# Interface mutations in a minibinder against a ferritin-like diiron domain-containing protein

Target sequence: MSLADSKTLENLKDAFAGESQANRRYLYFAQKADVEGYNDVATVFRSTAEGETGHAHGHLEFLEEVGDPATGEPMGSTSDNLKASIVGETHEYTDMYPGMARTAREEGFDEIADWFETLAKAEKSHAGRFQKALDSMD

Starting binder, 93 residues: STDERWDAIESADVEEAQRLFREFLYDVAQAQASAESEEDLKRWIDDFSSGPNARRAAALLRSDPEFFEDFLIDGGGLSDDEAEAAVDLAHGR

Modelled complex:
């Protein structure tokens, strides 16, 4: 059985997503702990977040043989990683964020809709920067 | 310091954040703009800074200088060199 045909592939993708989410949550919590004056607690959040980074990268090393978990594109080389990143950012600014913004607006969450529209612009900027980096390798 | 200005924007209520963000963008971008682009830049800054997400948008521009450059070029009409100089100024460089 290859990894591509396994439940273990699904588990690796789920674990990577979970570790990545935990990392950003813990960094966000660390900022709050500092604001509240719990600097030792903030240190615990940050050091734990660094551990989550290591876990996430370990999962990615296994996933590299199958493809980028976010886009399904090949990953591993810098060139492949840039191409996968461009695909991902392009989907985000042409489809994902515009769609989410329309839904948020229809549901009456105008502030959130405006936020999604702003993020779409940022993702377009990222796609352009990755494309320039890729072009500079040629 | 520019760090103090960013901090003030990010900690203000909505209306104060809009005002502080607009003033900050004027200071860093107007210094770099050509005379012919200055009025369009001001109008665009006014439009962008008046939104309900001024605080979050400021945090985004602060943390993403490459987006900040593209923001100034694509929306504000600055050249690449002008945008780079404005972002440098925004970070005290």
């Amino acid at each position: 059985m290859s990894l591509a045909d396994s439940k273990t592939l699904e588990n690796l993708k789920d674990a990577f997503a979970g570790e990545s989410q935990a990392n950003r949550r813990y960094l966000y919590f660390a900022q709050k702990a500092d604001v509240e004056g719990y600097n030792d607690v903030a240190t615990v959040f940050r050091s734990t977040a660094e551990g989550e980074t290591g876990h996430a990268h370990g999962h990615l090393e296994f996933l590299e043989e199958v493809g980028d978990p976010a886009t399904g594109e090949p990953m591993g080389s810098t060139s492949d990683n840039l191409k996968a990143s461009i695909v991902g950012e392009t989907h985000e600014y042409t489809d994902m964020y515009p769609g989410m913004a329309r839904t948020a607006r229809e549901e009456g969450f105008d502030e959130i809709a405006d936020w999604f529209e702003t993020l779409a612009k940022a993702e377009k900027s990222h796609a352009g920067r990755f494309q320039k980096a890729l072009d500079s390798m040629d | 310091s520019t760090d103090e200005r960013w901090d003030a924007i990010e900690s203000a209520d909505v209306e104060e954040a809009q005002r502080l963000f607009r003033e900050f963008l004027y200071d860093v971008a107007q210094a770099q703009a050509s005379a012919e682009s200055e009025e369009d830049l001001k109008r665009w800054i006014d439009d962008f800074s008046s939104g309900p997400n001024a605080r979050r948008a400021a945090a985004l521009l602060r943390s993403d200088p490459e987006f900040f450059e593209d923001f100034l070029i694509d929306g504000g009409g600055l050249s690449d060199d002008e945008a780079e100089a404005a972002v440098d100024l925004a970070h005290g460089r």

The site on this ferritin-like protein is a helical surface running from Glu111 to Arg129. It is acidic at one end (Glu111, Asp114) and basic toward the other (Lys121, Arg129), with Trp115, Leu119 and Ala122 providing nonpolar surface.

In the starting design, binder Pro52, Asn53 and Arg56 gather around target Glu111 and Trp115. Binder Asp64, in a loop, meets target His126, while Glu66, Phe67 and Asp70 of helix 5 face the basic end. All structures and binding effects described here come from computational predictions of the complex, and none is measured.

## Mutant 1: R56K

R56K, in binder helix 4, is predicted to be deleterious. Arg56 forms a salt bridge with target Glu111 and lies against Trp115, whereas the lysine mutant has no reliable modelled complex. Lysine keeps the charge, so arginine's reach or its flat guanidinium group probably matters. The starting design remains the running best.

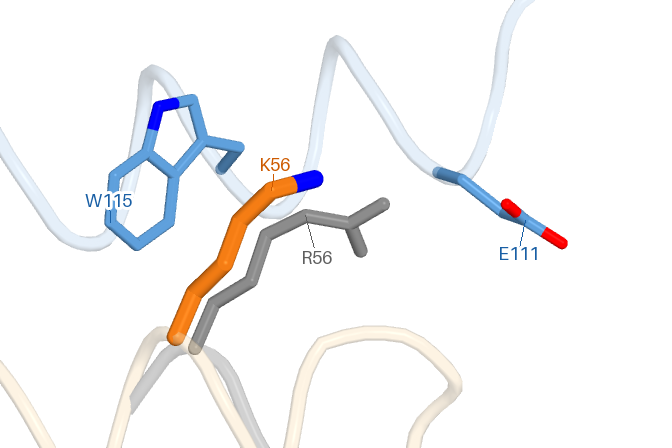
R56K beside target Glu111 and Trp115, with the old side chain gray, the new one orange and target residues blue. Each close-up shows one of several predicted models, with close polar atoms joined by dashes; some don't hold up in repeat predictions, and the text doesn't count them.

## Mutant 2: R56Y and F67L

With R56Y and F67L, computed binding goes down. Tyrosine cannot replace the salt bridge to target Glu111, and leucine offers less surface than the Phe67 ring, which covers target Lys121, Ala122 and Ser125. The mutant cannot be placed with confidence, and either mutation could be responsible.

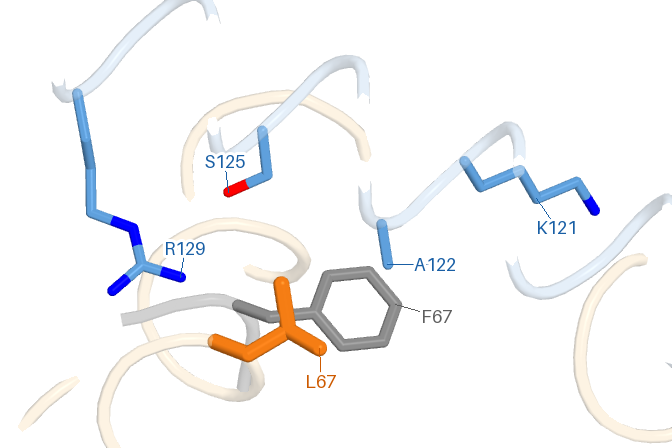
F67L with target Lys121, Ala122, Ser125 and Arg129.

## Mutant 3: R62Q and E66D

The pair R62Q and E66D is predicted to be neutral. Position 62, in helix 4, has no consistent target contact before or after. Glu66 rests against target Arg129; Asp66 keeps that contact, adding a salt bridge to it and a backbone hydrogen bond to Ser125. Binder Phe48 also settles against target Thr118. These additions bring no net predicted gain, and neither mutation is kept.

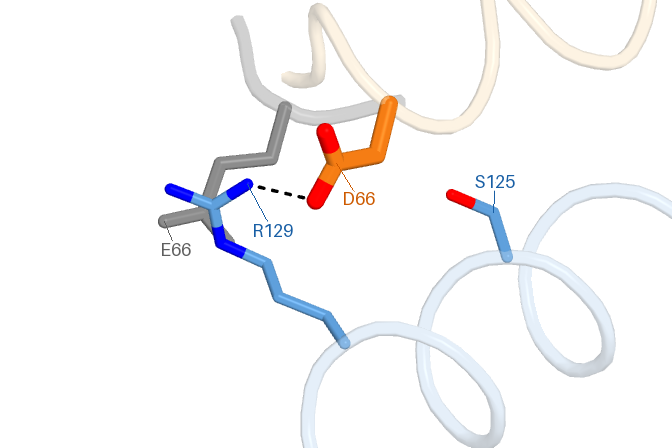
E66D with target Ser125 and Arg129.

## Mutant 4: D64E and E69D

D64E with E69D leaves computed binding essentially unchanged. The longer Glu64 preserves the hydrogen bond from Asp64 to target His126, suggesting that the loop accommodates either acid. Position 69, in helix 5, makes no persistent target contact in either form. The running best is unchanged.

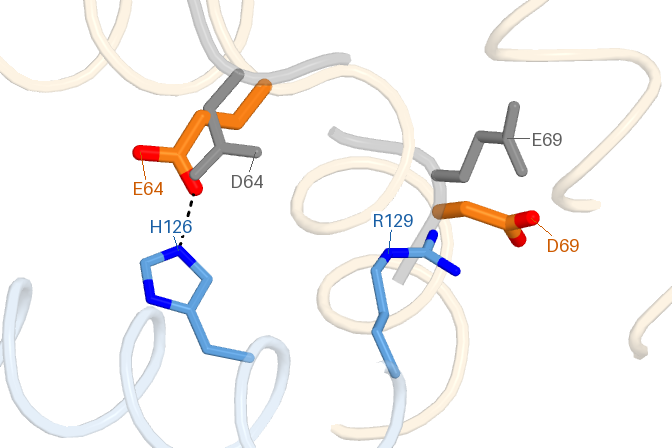
D64E and E69D with target His126 and Arg129.

## Mutant 5: F67H

F67H is predicted to be deleterious. Histidine puts a smaller, more polar ring where Phe67 covers target Lys121, Ala122 and Ser125. No dependable complex emerges, but the methyl group of Ala122 and the aliphatic stem of Lys121 plausibly prefer a nonpolar partner.

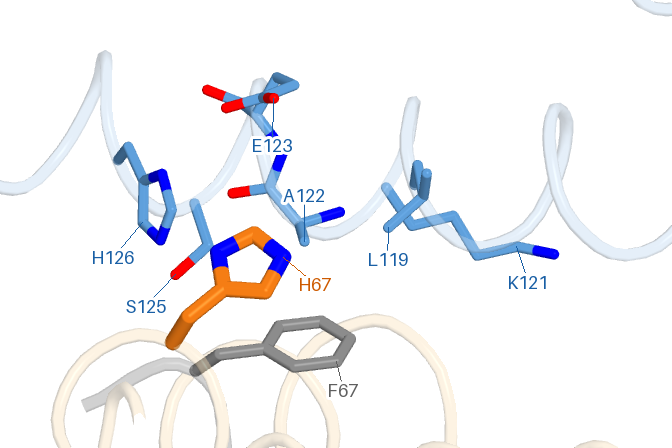
F67H laid onto the earlier design's pose, with nearby target residues including Lys121, Ala122 and Ser125.

## Mutant 6: E69D

Computed binding goes down with E69D alone. Glu69 has no stable target contact to lose, yet shortening it leaves the binder's placement uncertain. The contacts explain neither this result nor why the same mutation is tolerated alongside D64E.

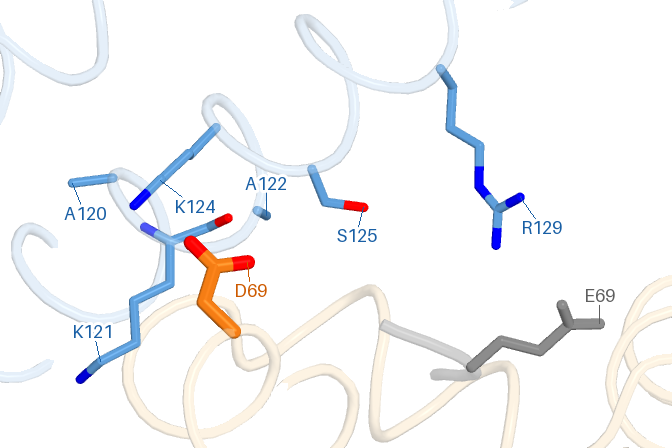
E69D superposed on the earlier design's pose, near target Lys121, Lys124, Ser125 and Arg129.

## Mutant 7: D64V and E66D

Combining D64V and E66D is predicted to be deleterious. The valine side chain cannot hydrogen-bond to target His126, and Asp66 shortens the acid beside target Arg129; the new contacts are unresolved. Since E66D is tolerated in mutant 3, D64V is the likelier cause, although it is not tested alone.

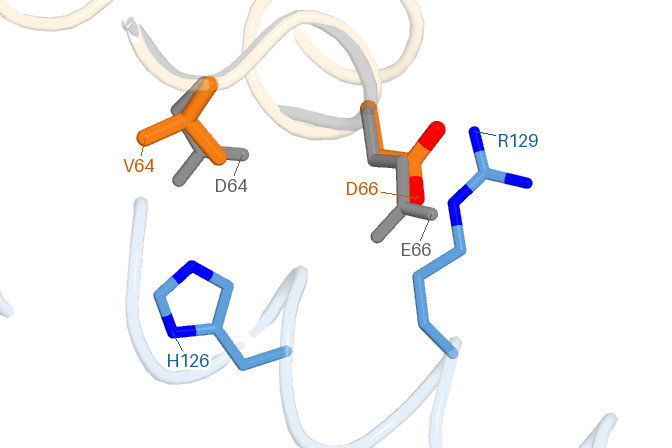
D64V and E66D laid onto the earlier design's pose, with target His126 and Arg129.

## Mutant 8: R56E and A57L

R56E and A57L together lower computed binding. Glu56 would put a negative charge beside target Glu111, replacing attraction with likely repulsion. Leu57 adds bulk where alanine only grazes target Trp115. The model gives no trustworthy arrangement, and the two effects cannot be separated.

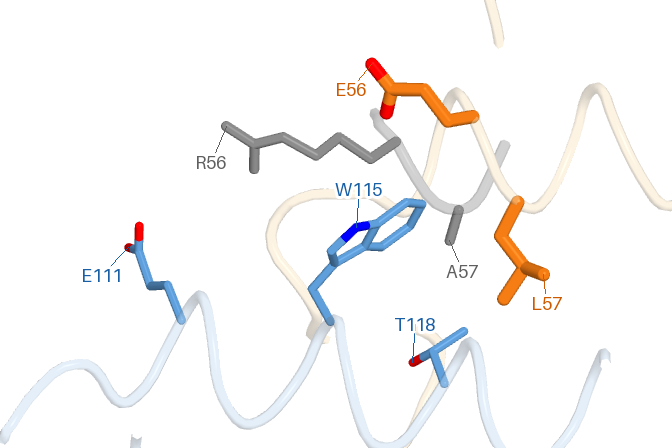
R56E and A57L with target Glu111, Trp115 and Thr118.

## Mutant 9: D70K

The charge reversal D70K is predicted to be deleterious. Asp70 sits against target Ser125 and hydrogen-bonds to it, while the mutant has no well-defined binding mode. A lysine side chain cannot accept a hydrogen bond and may be repelled by this basic end of the site.

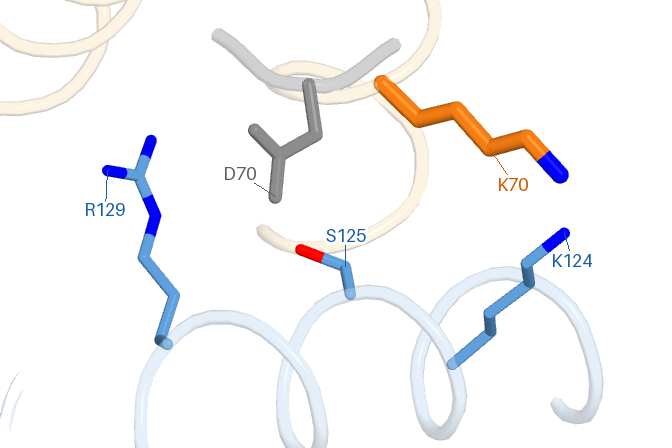
D70K superposed on the earlier design's pose, with target Lys124, Ser125 and Arg129.

## Mutant 10: F67L and D70P

Computed binding goes down when F67L is paired with D70P. The pair removes both the ring over target Ala122 and the carboxylate at Ser125, and no convincing complex is predicted. Proline may also distort helix 5, because it lacks the backbone NH used in helical hydrogen bonds.

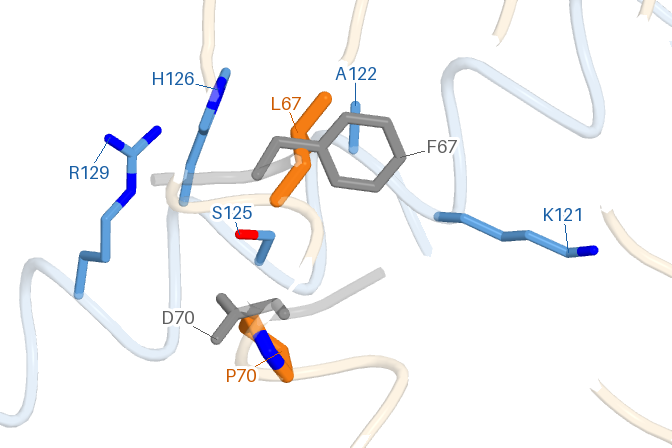
F67L and D70P with target Lys121, Ala122, Ser125, His126 and Arg129.

## Mutant 11: R56P and A57S

R56P with A57S is predicted to be deleterious. Proline gives up the arginine that engages target Glu111 and Trp115 and may kink helix 4, while serine adds polarity at the edge of Trp115. The new contacts are uncertain. Every mutant so far lacking Arg56 fares worse, and the starting design is still the running best.

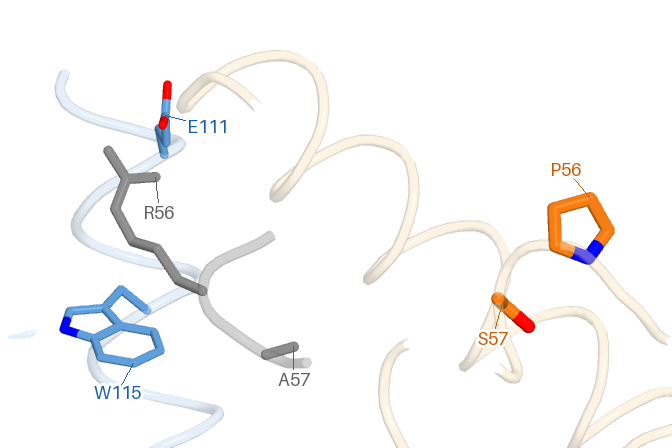
R56P and A57S laid onto the earlier design's pose, with target Glu111 and Trp115.

## Mutant 12: G75E

G75E is predicted to be beneficial. Gly75, in helix 5, has no regular contact with the target, but glutamate reaches target Lys121, lies along it and forms a salt bridge. This charge pairing probably explains the gain, although replacing glycine may also steady the helix. The mutant becomes the running best.

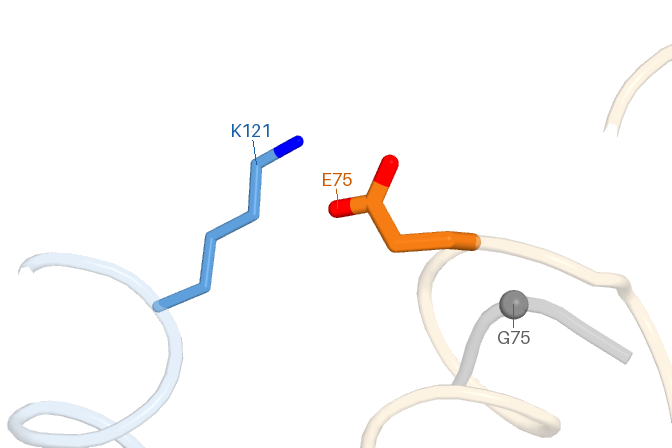
G75E with target Lys121.

## Mutant 13: E66G

With E66G added, computed binding goes up sharply. In the running best carrying G75E, Glu66 lies against target Arg129 and forms a salt bridge with it. Gly66 instead hydrogen-bonds to Arg129 through its backbone, and binder Glu69 and Asp70 both gain salt bridges to that arginine. Binder Asp64 loses its own bridge to Arg129, and Glu75 loses its packing against target Lys121 while keeping the charge pair.

Removing the side chain apparently lets Arg129 settle among better-placed partners on helix 5. A residue can thus make a reasonable contact and still stand in the way of a better arrangement. This mutant is the new running best.

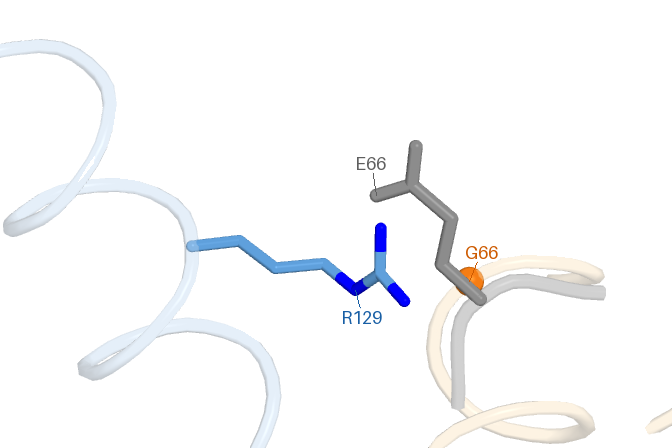
E66G with target Arg129.

## Mutant 14: A57R and F71L

A57R together with F71L is predicted to be beneficial. Where Ala57 only brushes target Trp115, Arg57 forms a salt bridge with target Asp114 and both hydrogen-bonds to and rests against Thr118. In helix 5, Leu71 retains little of the contact between Phe71 and target Lys121. The new contacts suggest that arginine drives the gain by complementing the acidic end, but no mutant isolates it. Both mutations are carried forward.

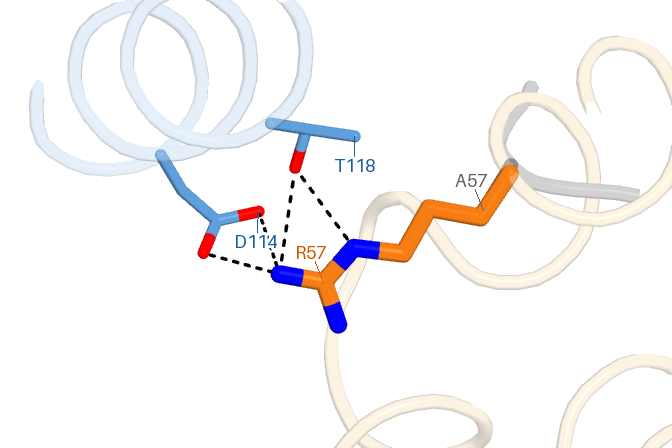
A57R with target Asp114 and Thr118.

## Mutant 15: P52A

P52A is predicted to be neutral. Alanine in this binder loop sits against target Glu111 as proline does, so the contact does not seem to require the proline ring. The running best retains Pro52.

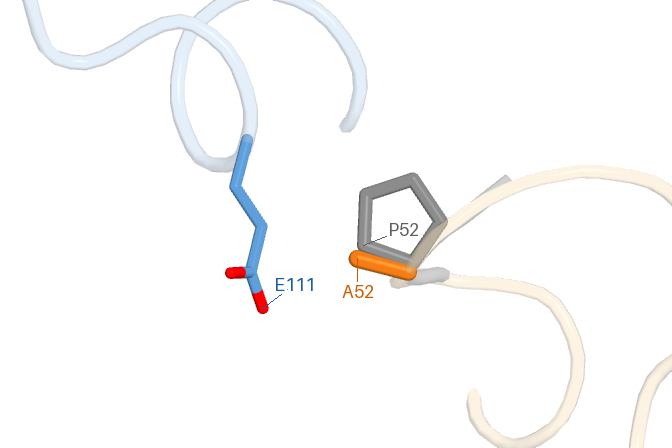
P52A with target Glu111.

## Mutant 16: D70Q

Computed binding goes down with D70Q. Asp70 hydrogen-bonds to target Ser125 and pairs with Arg129, whereas the uncharged Gln70 only skims Ser125. Binder Gly66 and Glu69 also lose their bonds to Arg129, which again pairs with binder Asp64. Asp70 therefore appears to hold the surrounding network together, and it is retained.

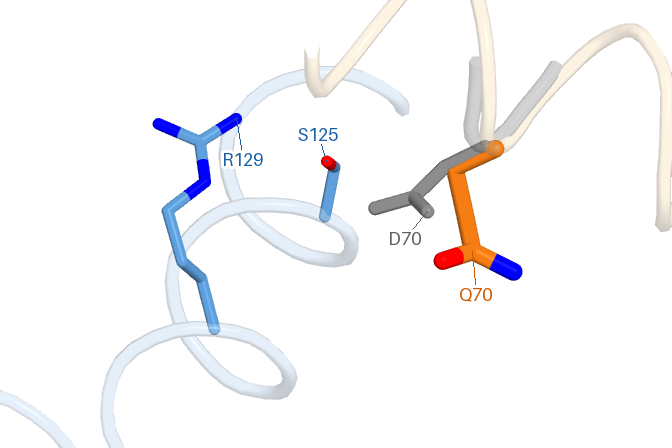
D70Q with target Ser125 and Arg129.

## The best design

Mutant 14 is the best overall. It carries A57R, E66G, F71L and G75E, has a confidently modelled interface, and is predicted to bind far better than the starting design.

Final sequence: STDERWDAIESADVEEAQRLFREFLYDVAQAQASAESEEDLKRWIDDFSSGPNARRRAALLRSDPGFFEDLLIDEGGLSDDEAEAAVDLAHGR

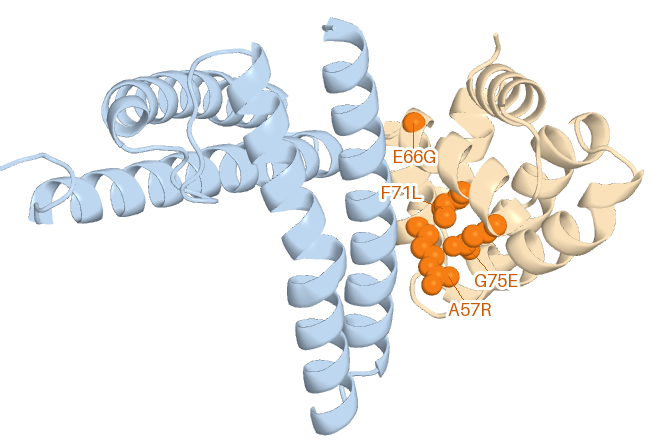
The whole final complex, with the target pale blue, the binder pale orange and side chains that differ from the start as orange spheres.

## What this target wants from a binder

At the acidic end, the predictions favor arginines on helix 4: Arg56 for target Glu111 and Trp115, and probably Arg57 for Asp114 and Thr118. Binder Asn53 supports them with hydrogen bonds to Asp114 and the Glu111 backbone, while position 52 accepts proline or alanine.

Across the middle, they favor nonpolar side chains, notably Phe67 over target Lys121, Ala122 and Ser125. Binder Leu60 covers target Trp115 and Leu119, and binder Phe48 meets Thr118, although neither position is varied.

At the basic end, they favor binder acids: Glu69 and Asp70 around target Arg129, Glu75 at Lys121, and Asp64, or possibly glutamate, at His126. Glycine is preferred at 66, where it seems to make room for Arg129.

The predictions argue against replacing Arg56, even with lysine, making position 67 smaller or more polar, shortening Glu69 on its own, and neutralizing or reversing the charge at 70. Prolines in helices 4 and 5 also look unfavorable, though each is tested only alongside another mutation.